# Side-chain choices in a minibinder against a sugar epimerase

Target, a nucleoside-diphosphate-sugar epimerase from Lactobacillaceae: MTTLIIGAHGHVGQHIVKQLAATGETVYAGIRSATQADSITALGGQPRIVDLLGTADAMVPAMAGVDTVVFSAGSGGSTGDDMTLNIDLDGAIKSMIATEKAGIKRFIIVSAMGTDDRTFWDKSGIRPYYVAKYYADQWLRHRTNLDYTIVRPGILTNDAPTGKITLDTANSDIKSISREDVAAAVVAVVKHPLPKQTFELVNGDTAIADAVAAVK

Starting minibinder, 68 residues: GFRGYFAIDYDDDEDPDDEMRRQAEELKEYLRNHGDELTHVQLQYSLIFAKSSGDKALQRLAREVNAR

Modelled complex:
Amino acid sequence: MTTLIIGAHGHVGQHIVKQLAATGETVYAGIRSATQADSITALGGQPRIVDLLGTADAMVPAMAGVDTVVFSAGSGGSTGDDMTLNIDLDGAIKSMIATEKAGIKRFIIVSAMGTDDRTFWDKSGIRPYYVAKYYADQWLRHRTNLDYTIVRPGILTNDAPTGKITLDTANSDIKSISREDVAAAVVAVVKHPLPKQTFELVNGDTAIADAVAAVK
Amino acid sequence: GFRGYFAIDYDDDEDPDDEMRRQAEELKEYLRNHGDELTHVQLQYSLIFAKSSGDKALQRLAREVNAR
């Protein structure tokens, strides 16, 4: 199996590339610029240029030989709210369009916990981010024929991984998850397809592979 | 400025340890200047980051803001 990681140079994306490559799979790492290629190669990924500010048609060549597309890109707070629209929302949608044009069925998106809760958006201080994630998720569900999985991690940390999560986020006192454990959950979904499923996750007490296998 | 972006995914070229130290200093400044303006969600983000950072001064400041 061959996976393309869009947003591979992002903090979660780099963990996905490293972990998936360690399983022996071919991993294409979608990056913005050739200057990112050395760091990606060091993680075991094979670089491919993916310009999220370009057209969907221009992304299709980067999808040659790919069985699964993972979208893990985010612009972050240093680039402004317009880049949240252009990357987190429009970049995600163009990636879905390009995935369909390439004839690929499997699409996994890293979204966010709380994306269905507009009161939470209002209180987050980063409302444009949740708006972008919500409407990207809605497009994926209702405007594509992809076998999608929407992965909604809680508050991200750079803590050491525990290898353990819970999907019952509403009843969890823990509302955070390490970026490395998010990546492990995404890798588990690549290996155990969950078509048309959405789940939230935070660090918890269940081994990641078991939690992912139990999603219904 | 700080708007909670350390709690979401993003891309940059900065060394992760230098990045975390810079983010901790930015959050301290934000808490000093805007601590009374935080929503409970922003405070939750701040408390979680402060713990994850290991920065004890930031942790103390975040707890003080939380107690207001």

The binder's N-terminal loop ran past the target's glycine-rich loops around His11 and Gly76, and alongside target Leu156 and Arg179. Binder helix 1 lay near target His11, while helix 2 faced the target segments from Phe120 to Ile126 and from Ile155 to Asp159.

All structures and binding outcomes here were computed, and none was measured. Each trial altered the best design so far, the incumbent, and was compared with it.

## Helix 2 near the target's Phe120 and Lys123

Trial 1 put phenylalanine in place of Tyr45 on helix 2, and predicted affinity increased. Tyrosine had rested against target Phe120, Ile126 and Ile155 and hydrogen-bonded to Tyr130. Phenylalanine gave up that bond, kept the packing and added target Ser124, while binder Asp13 gained a hydrogen bond to target Gln36. This largely nonpolar patch probably suited a ring without a hydroxyl. The variant became the incumbent.

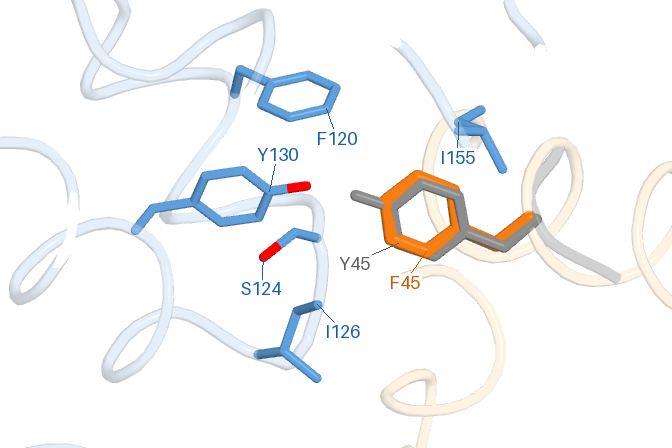
Phenylalanine (orange) in place of Tyr45 (gray), with target Phe120, Ser124, Ile126, Tyr130 and Ile155 in blue. Dashes in these pictures mark polar contacts in a single prediction; the description keeps to bonds found in a majority of the models.

With aspartate in place of His40 on helix 2, trial 2 made predicted binding far weaker. Histidine had leaned on target Lys123, but the variant could not be placed reliably on the target. A carboxylate beside a lysine would ordinarily seem reasonable, and the contacts did not explain the result.

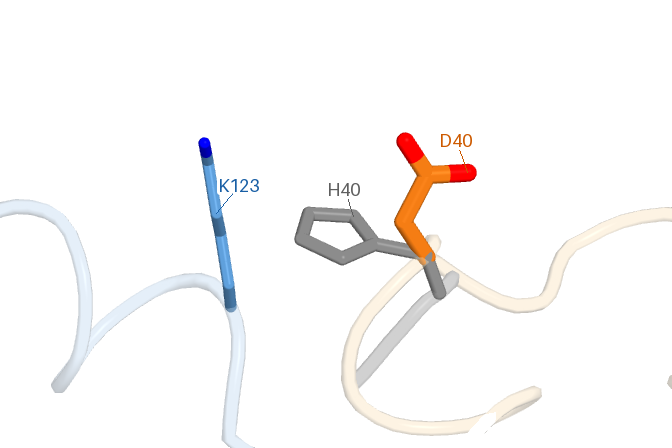
Aspartate in place of His40, beside target Lys123.

## The N-terminal loop and nearby helix positions

In trial 3, leucine in place of Asp9 in the loop decreased predicted affinity. Aspartate had packed against target Val12 and hydrogen-bonded to its backbone and to Ser72. Leucine only grazed target His11 and Gly76. Binder Pro16 gained contact with target His11, but binder Tyr5 left target Gly76 and Gly77, and binder Ala7 lost its backbone pairing with target Leu156. In this setting, leucine apparently found no packing to replace the polar anchor.

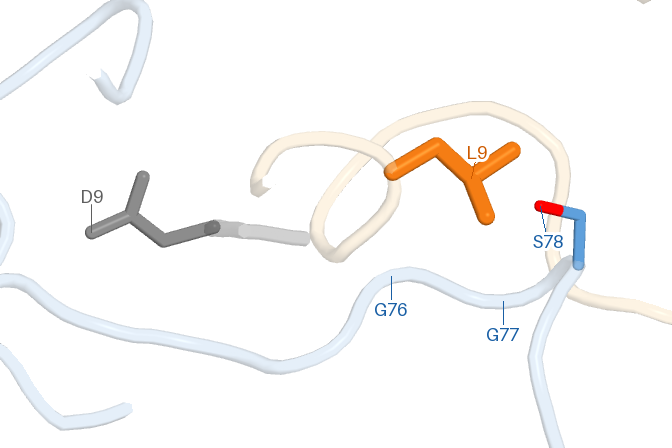
Leucine in place of Asp9 near target Gly76, Gly77 and Ser78, with the old binder laid onto the new pose.

Trial 4 combined methionine in place of Tyr5 in the loop with alanine in place of Gln44 on helix 2, and the modelled interface deteriorated greatly. Tyrosine had covered target Gly76, Gly77 and Ile126 and hydrogen-bonded to Asp81, whereas methionine merely brushed Leu156 and Arg179. Alanine lost glutamine's packing against target Ile155 and Lys175. The binder shifted, bringing its Pro16 against target His11 but breaking the backbone hydrogen bonds from its residues 6 to 8. Neither substitution could be blamed alone.

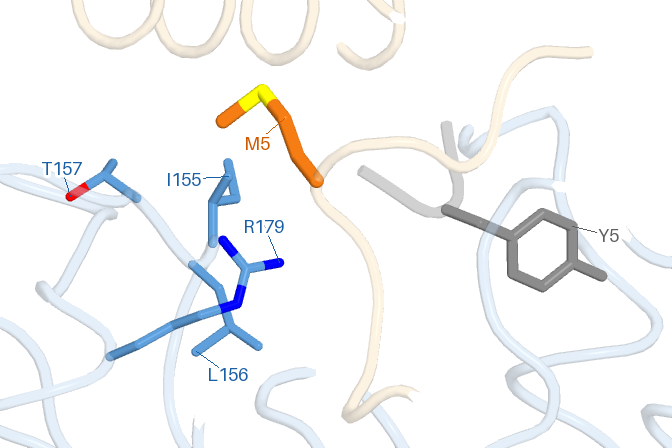
Methionine in place of Tyr5 near target Leu156 and Arg179, with the old binder laid onto the new pose.

Valine in place of Ile8, in trial 5, sharply decreased predicted affinity. This loop isoleucine had nestled against target Ile126 and Tyr129 while its backbone bonded to Arg179. The variant had no dependable pose. Valine is only one carbon smaller, which suggested that the loop needed isoleucine's full reach.

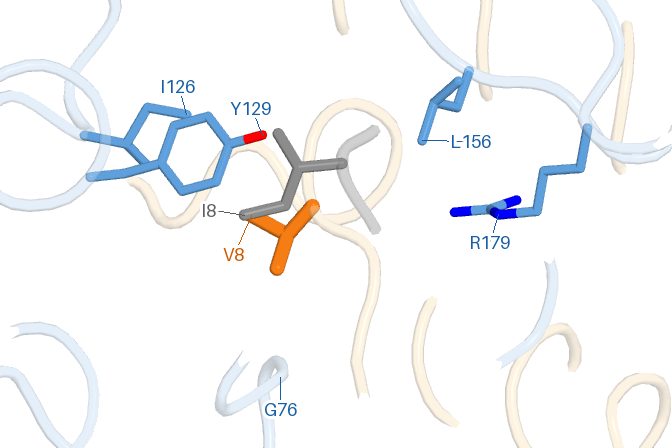
Valine in place of Ile8, with target Ile126, Tyr129 and Arg179.

Trial 6 paired alanine in place of Asp11 in the loop with aspartate in place of Glu19 on helix 1, and predicted binding was much weaker. Asp11 had formed a salt bridge with target Arg32, a hydrogen bond to His9 and a backbone pairing with Gly74, besides packing against target His9 and Gly10. Glu19 had hydrogen-bonded to target His11. The variant's placement was uncertain; removing one carboxylate, shortening the other's reach, or both could have been responsible.

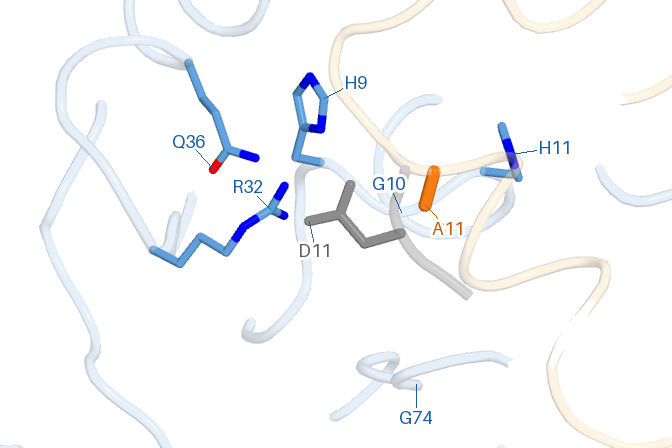
Alanine in place of Asp11 near target His9, Gly10, Arg32 and Gly74, with the variant laid onto the earlier pose.

## The helix faces along the target's Ile155 to Asp159

In trial 7, valine in place of Phe45 made the modelled interface deteriorate severely. The ring had spanned target Phe120, Ser124, Ile126 and Ile155, and without it no convincing pose emerged. Valine was probably too short to bridge those residues, and its branched side chain is also less suited to a helix.

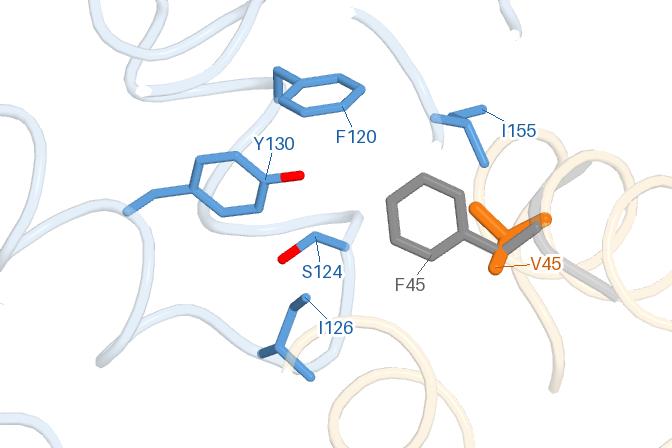
Valine in place of Phe45 among target Phe120, Ser124, Ile126 and Ile155, shown on the earlier pose.

Trial 8 placed tyrosine in place of Ser52 on helix 2, and predicted affinity decreased steeply. Serine had sat against target Thr157, hydrogen-bonding to Asp159 and the backbone of Asn158. The variant's position was unresolved. Tyrosine also has a hydroxyl, but holds it beyond a bulky ring, probably too far out for these close partners.

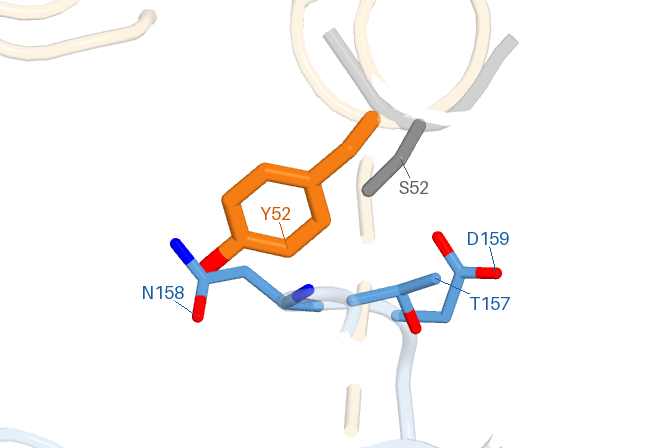
Tyrosine in place of Ser52 beside target Thr157, Asn158 and Asp159, shown on the earlier pose.

Leucine in place of Met20 on helix 1 gave far weaker predicted binding in trial 9. Methionine had lain against target Asn158, and the variant yielded no trustworthy arrangement. A branched side chain may have fitted less well than a slender, flexible one, though this contact hardly explained so large a loss.

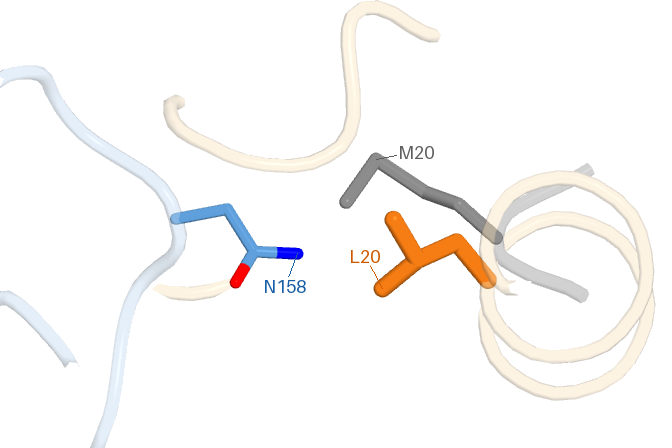
Leucine in place of Met20, beside target Asn158.

When trial 10 put tryptophan in place of Ile48 on helix 2, the modelled interface deteriorated greatly. Isoleucine had fitted against target Ile155 and Ser176, whereas the variant could not be positioned with confidence. The indole was probably too large for the space between helix and target.

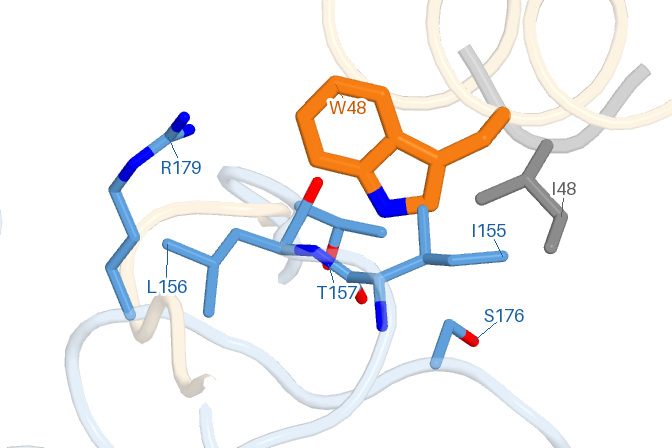
Tryptophan in place of Ile48 near target Ile155 and Ser176, shown on the earlier pose.

## Around the target's His11 and Lys123

Trial 11 put glycine in place of Tyr10 in the loop, and predicted binding was stronger. Tyrosine had packed against target His11 and Gly76 and paired with the His11 backbone; glycine only skimmed target Gly74 and Gly76. Binder Asp9 exchanged its bond to target Ser72 for packing against Leu156 and a salt bridge with Arg179. Binder Pro16 met target His11, while binder Asp11 left target Gly10. Glycine's small size and flexibility plausibly let its neighbours settle better. This variant became the incumbent.

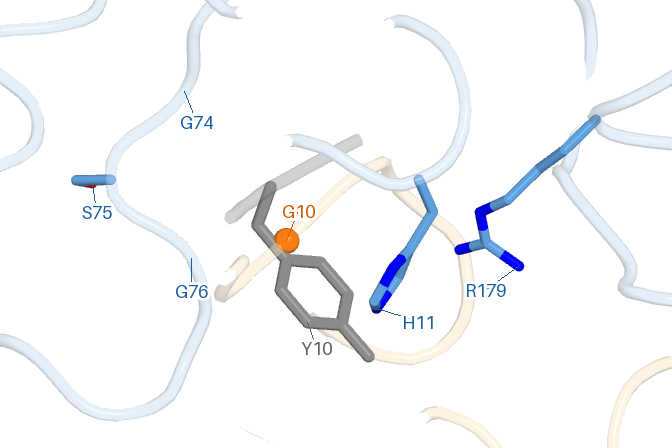
Glycine in place of Tyr10, with target His11, Gly74, Gly76 and Arg179.

Trial 12 returned to aspartate in place of His40, and predicted affinity was essentially unchanged. A salt bridge replaced the packing against target Lys123, and binder Gln42 bonded to that lysine's backbone, while binder Asp9 lost contact with target Leu156. The incumbent kept histidine. The contrast with trial 2 showed that a substitution's predicted cost could depend on a residue far away in the sequence.

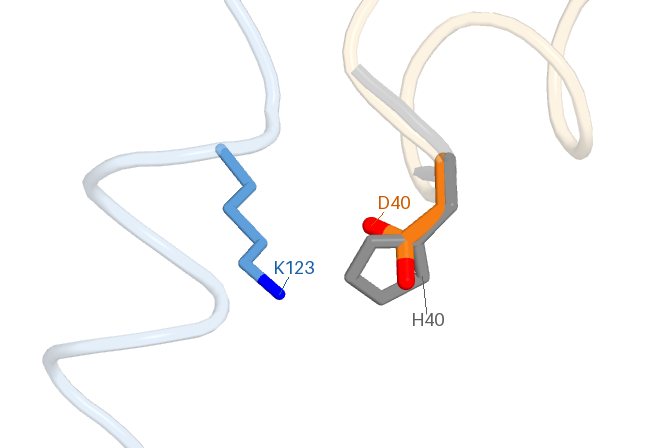
Aspartate in place of His40, next to target Lys123.

With tryptophan in place of Asp9 in trial 13, the modelled interface deteriorated. Tryptophan still touched target Leu156 but lost aspartate's contacts with His11 and Val12 and its salt bridge with Arg179. Its backbone bonded to that arginine, while binder Ile8 lost the equivalent bond. The large ring apparently offered too little in exchange.

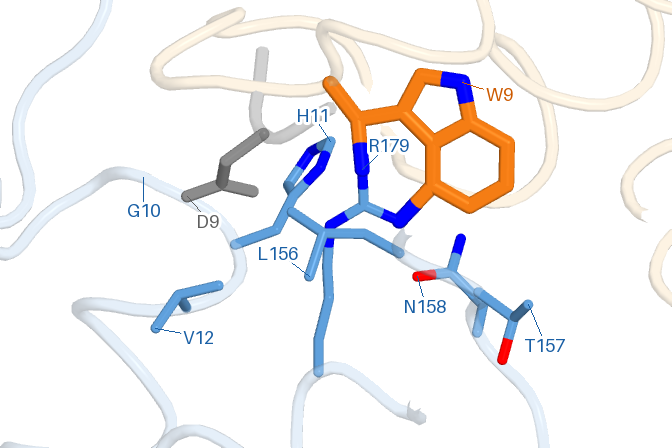
Tryptophan in place of Asp9, with target His11, Val12, Leu156 and Arg179.

Glutamine in place of Thr39, just before helix 2, weakened predicted binding in trial 14. Both residues packed against target Lys123, but only threonine hydrogen-bonded to its backbone. Binder Gln42 picked up such a bond, while binder His40 lost contact with the lysine. Threonine's short reach probably held the start of the helix more snugly.

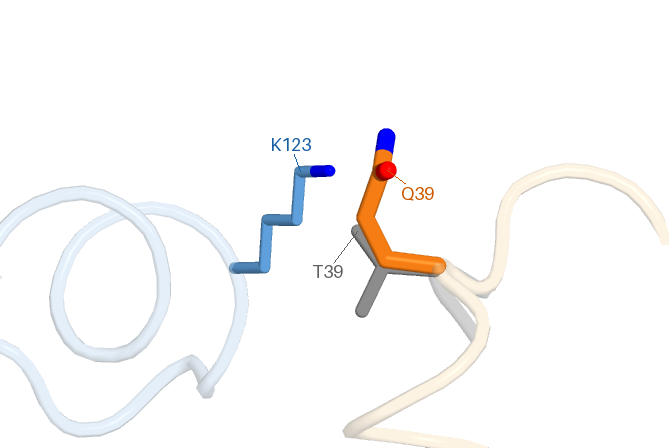
Glutamine in place of Thr39, beside target Lys123.

Trial 15 combined leucine in place of Asp9 with serine in place of Asp12, both in the loop, and predicted affinity increased. Leucine gave up the salt bridge with target Arg179 and the bond to Val12, but packed among target Val12, Val110 and Leu156, with its backbone bonded to Tyr129. Position 12 made only glancing contact before and after. Binder Gly10 gained backbone hydrogen bonding with target His11, and binder Asp11 regained target Gly10. Binder Tyr5 lost its bond to target Asp81, and binder Pro16 left target His11.

Both substitutions entered the incumbent. Leucine had reached a nonpolar pocket that it missed in trial 3, perhaps because the adjacent glycine now allowed it, although a contribution from Ser12 could not be separated out.

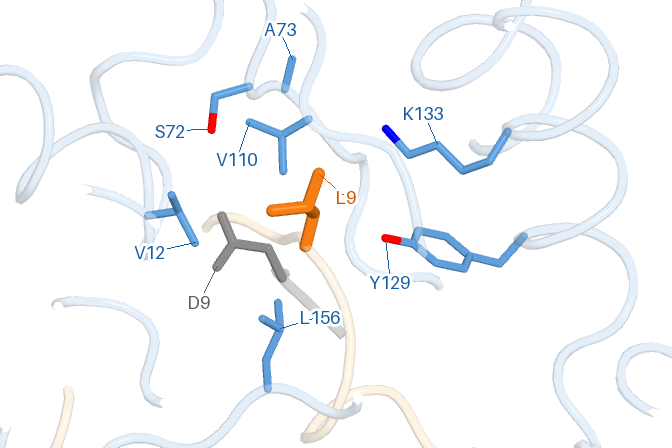
Leucine in place of Asp9, with target Val12, Val110, Tyr129 and Leu156.

## The N-terminus and the start of helix 2

In trial 16, threonine in place of Phe2 made predicted binding far weaker. The ring had rested on target Gly125, where threonine made no lasting contact. The binder shifted: its Asp11 gained contacts with target His11 and Val12, but its Tyr5 left target Gly76, and its Phe6 and Ala7 lost their backbone bonds. A flat ring over the exposed glycine may have pinned this end of the loop.

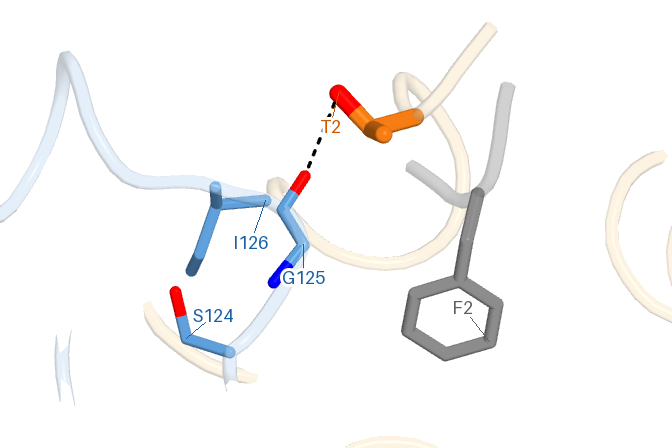
Threonine in place of Phe2, with target Ser124, Gly125 and Ile126.

Trial 17 used tyrosine in place of Phe2 and lysine in place of Arg3, and predicted affinity decreased. Tyrosine scarcely reached target Gly125. Lysine lost arginine's hydrogen bond to the backbone of target Gly77 and only brushed Gly125 and Ile126. Both substitutions were chemically conservative, yet either loosened contact could have contributed.

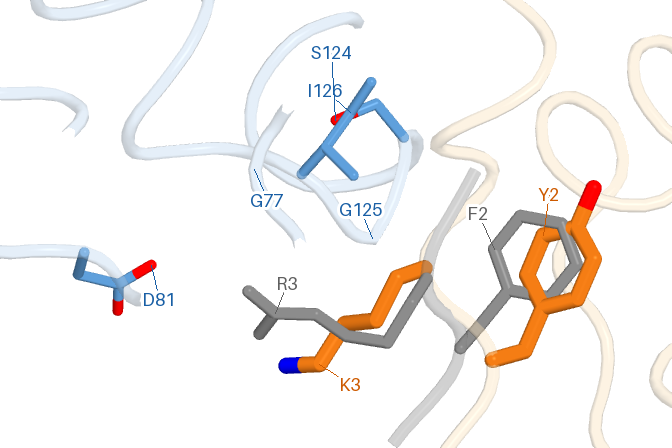
Tyrosine in place of Phe2 and lysine in place of Arg3, with target Gly77, Asp81, Gly125 and Ile126.

With leucine in place of Phe6 in the loop and threonine in place of Val41 on helix 2, the modelled interface deteriorated in trial 18. Position 6 kept its backbone bond to target Arg179, and position 41 still met target Phe120, Lys123 and Ser124. Binder Leu9 gained target Ala73, while binder Tyr5 lost target Gly76. A hydroxyl beside the target's phenylalanine or an altered loop shape might have mattered, but such similar contacts left the cause unclear.

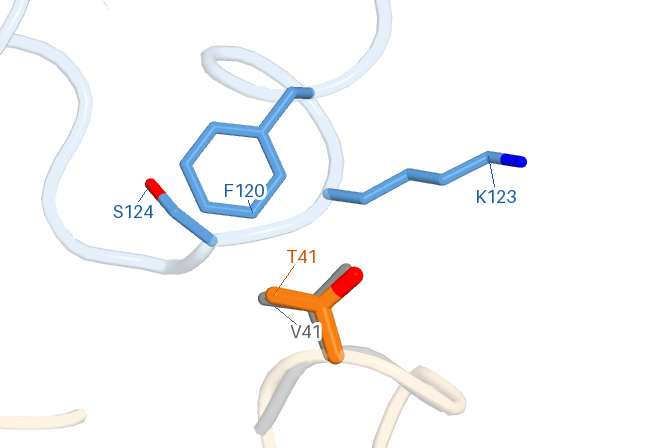
Threonine in place of Val41, with target Phe120, Lys123 and Ser124.

## The whole interface

The best design overall was the incumbent from trial 15: GFRGYFAILGDSDEDPDDEMRRQAEELKEYLRNHGDELTHVQLQFSLIFAKSSGDKALQRLAREVNAR

It carried Leu9, Gly10, Ser12 and Phe45. Its predicted binding was far stronger than that of the starting design, and its interface was modelled with confidence.

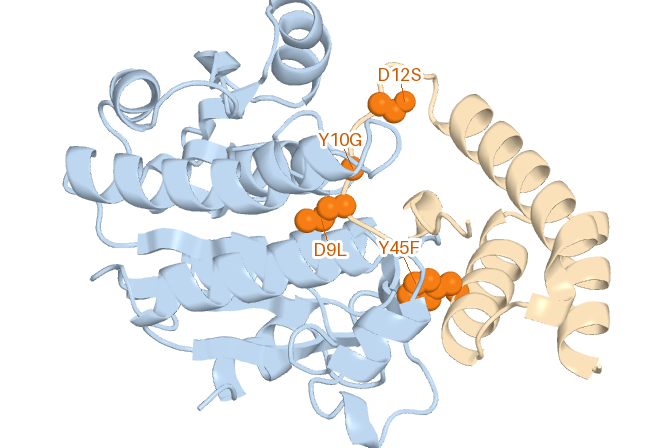
The final complex, with the target pale blue, the binder pale orange and the side chains that differ from the start as orange spheres.

The predictions favored a binder loop held by backbone hydrogen bonds to target His11, Tyr129, Leu156 and Arg179. Within it they favored phenylalanine at position 2, isoleucine at 8 and glycine at 10, with leucine at 9 when Gly10 and Ser12 accompanied it. Binder Arg3, Tyr5, Phe6, Asp11, Glu19, Val41 and Gln44 appeared worth keeping, though each was changed only in a pair.

In and beside the helices, the predictions favored flexible methionine at 20, a nonpolar aromatic ring at 45, a medium aliphatic side chain at 48, and small hydroxyl residues at 39 and 52. They disfavored large rings at 9, 48 and 52, smaller side chains at 2, 8 and 45, leucine at 20 and glutamine at 39. Aspartate at 40 was at best neutral, even when it formed a salt bridge.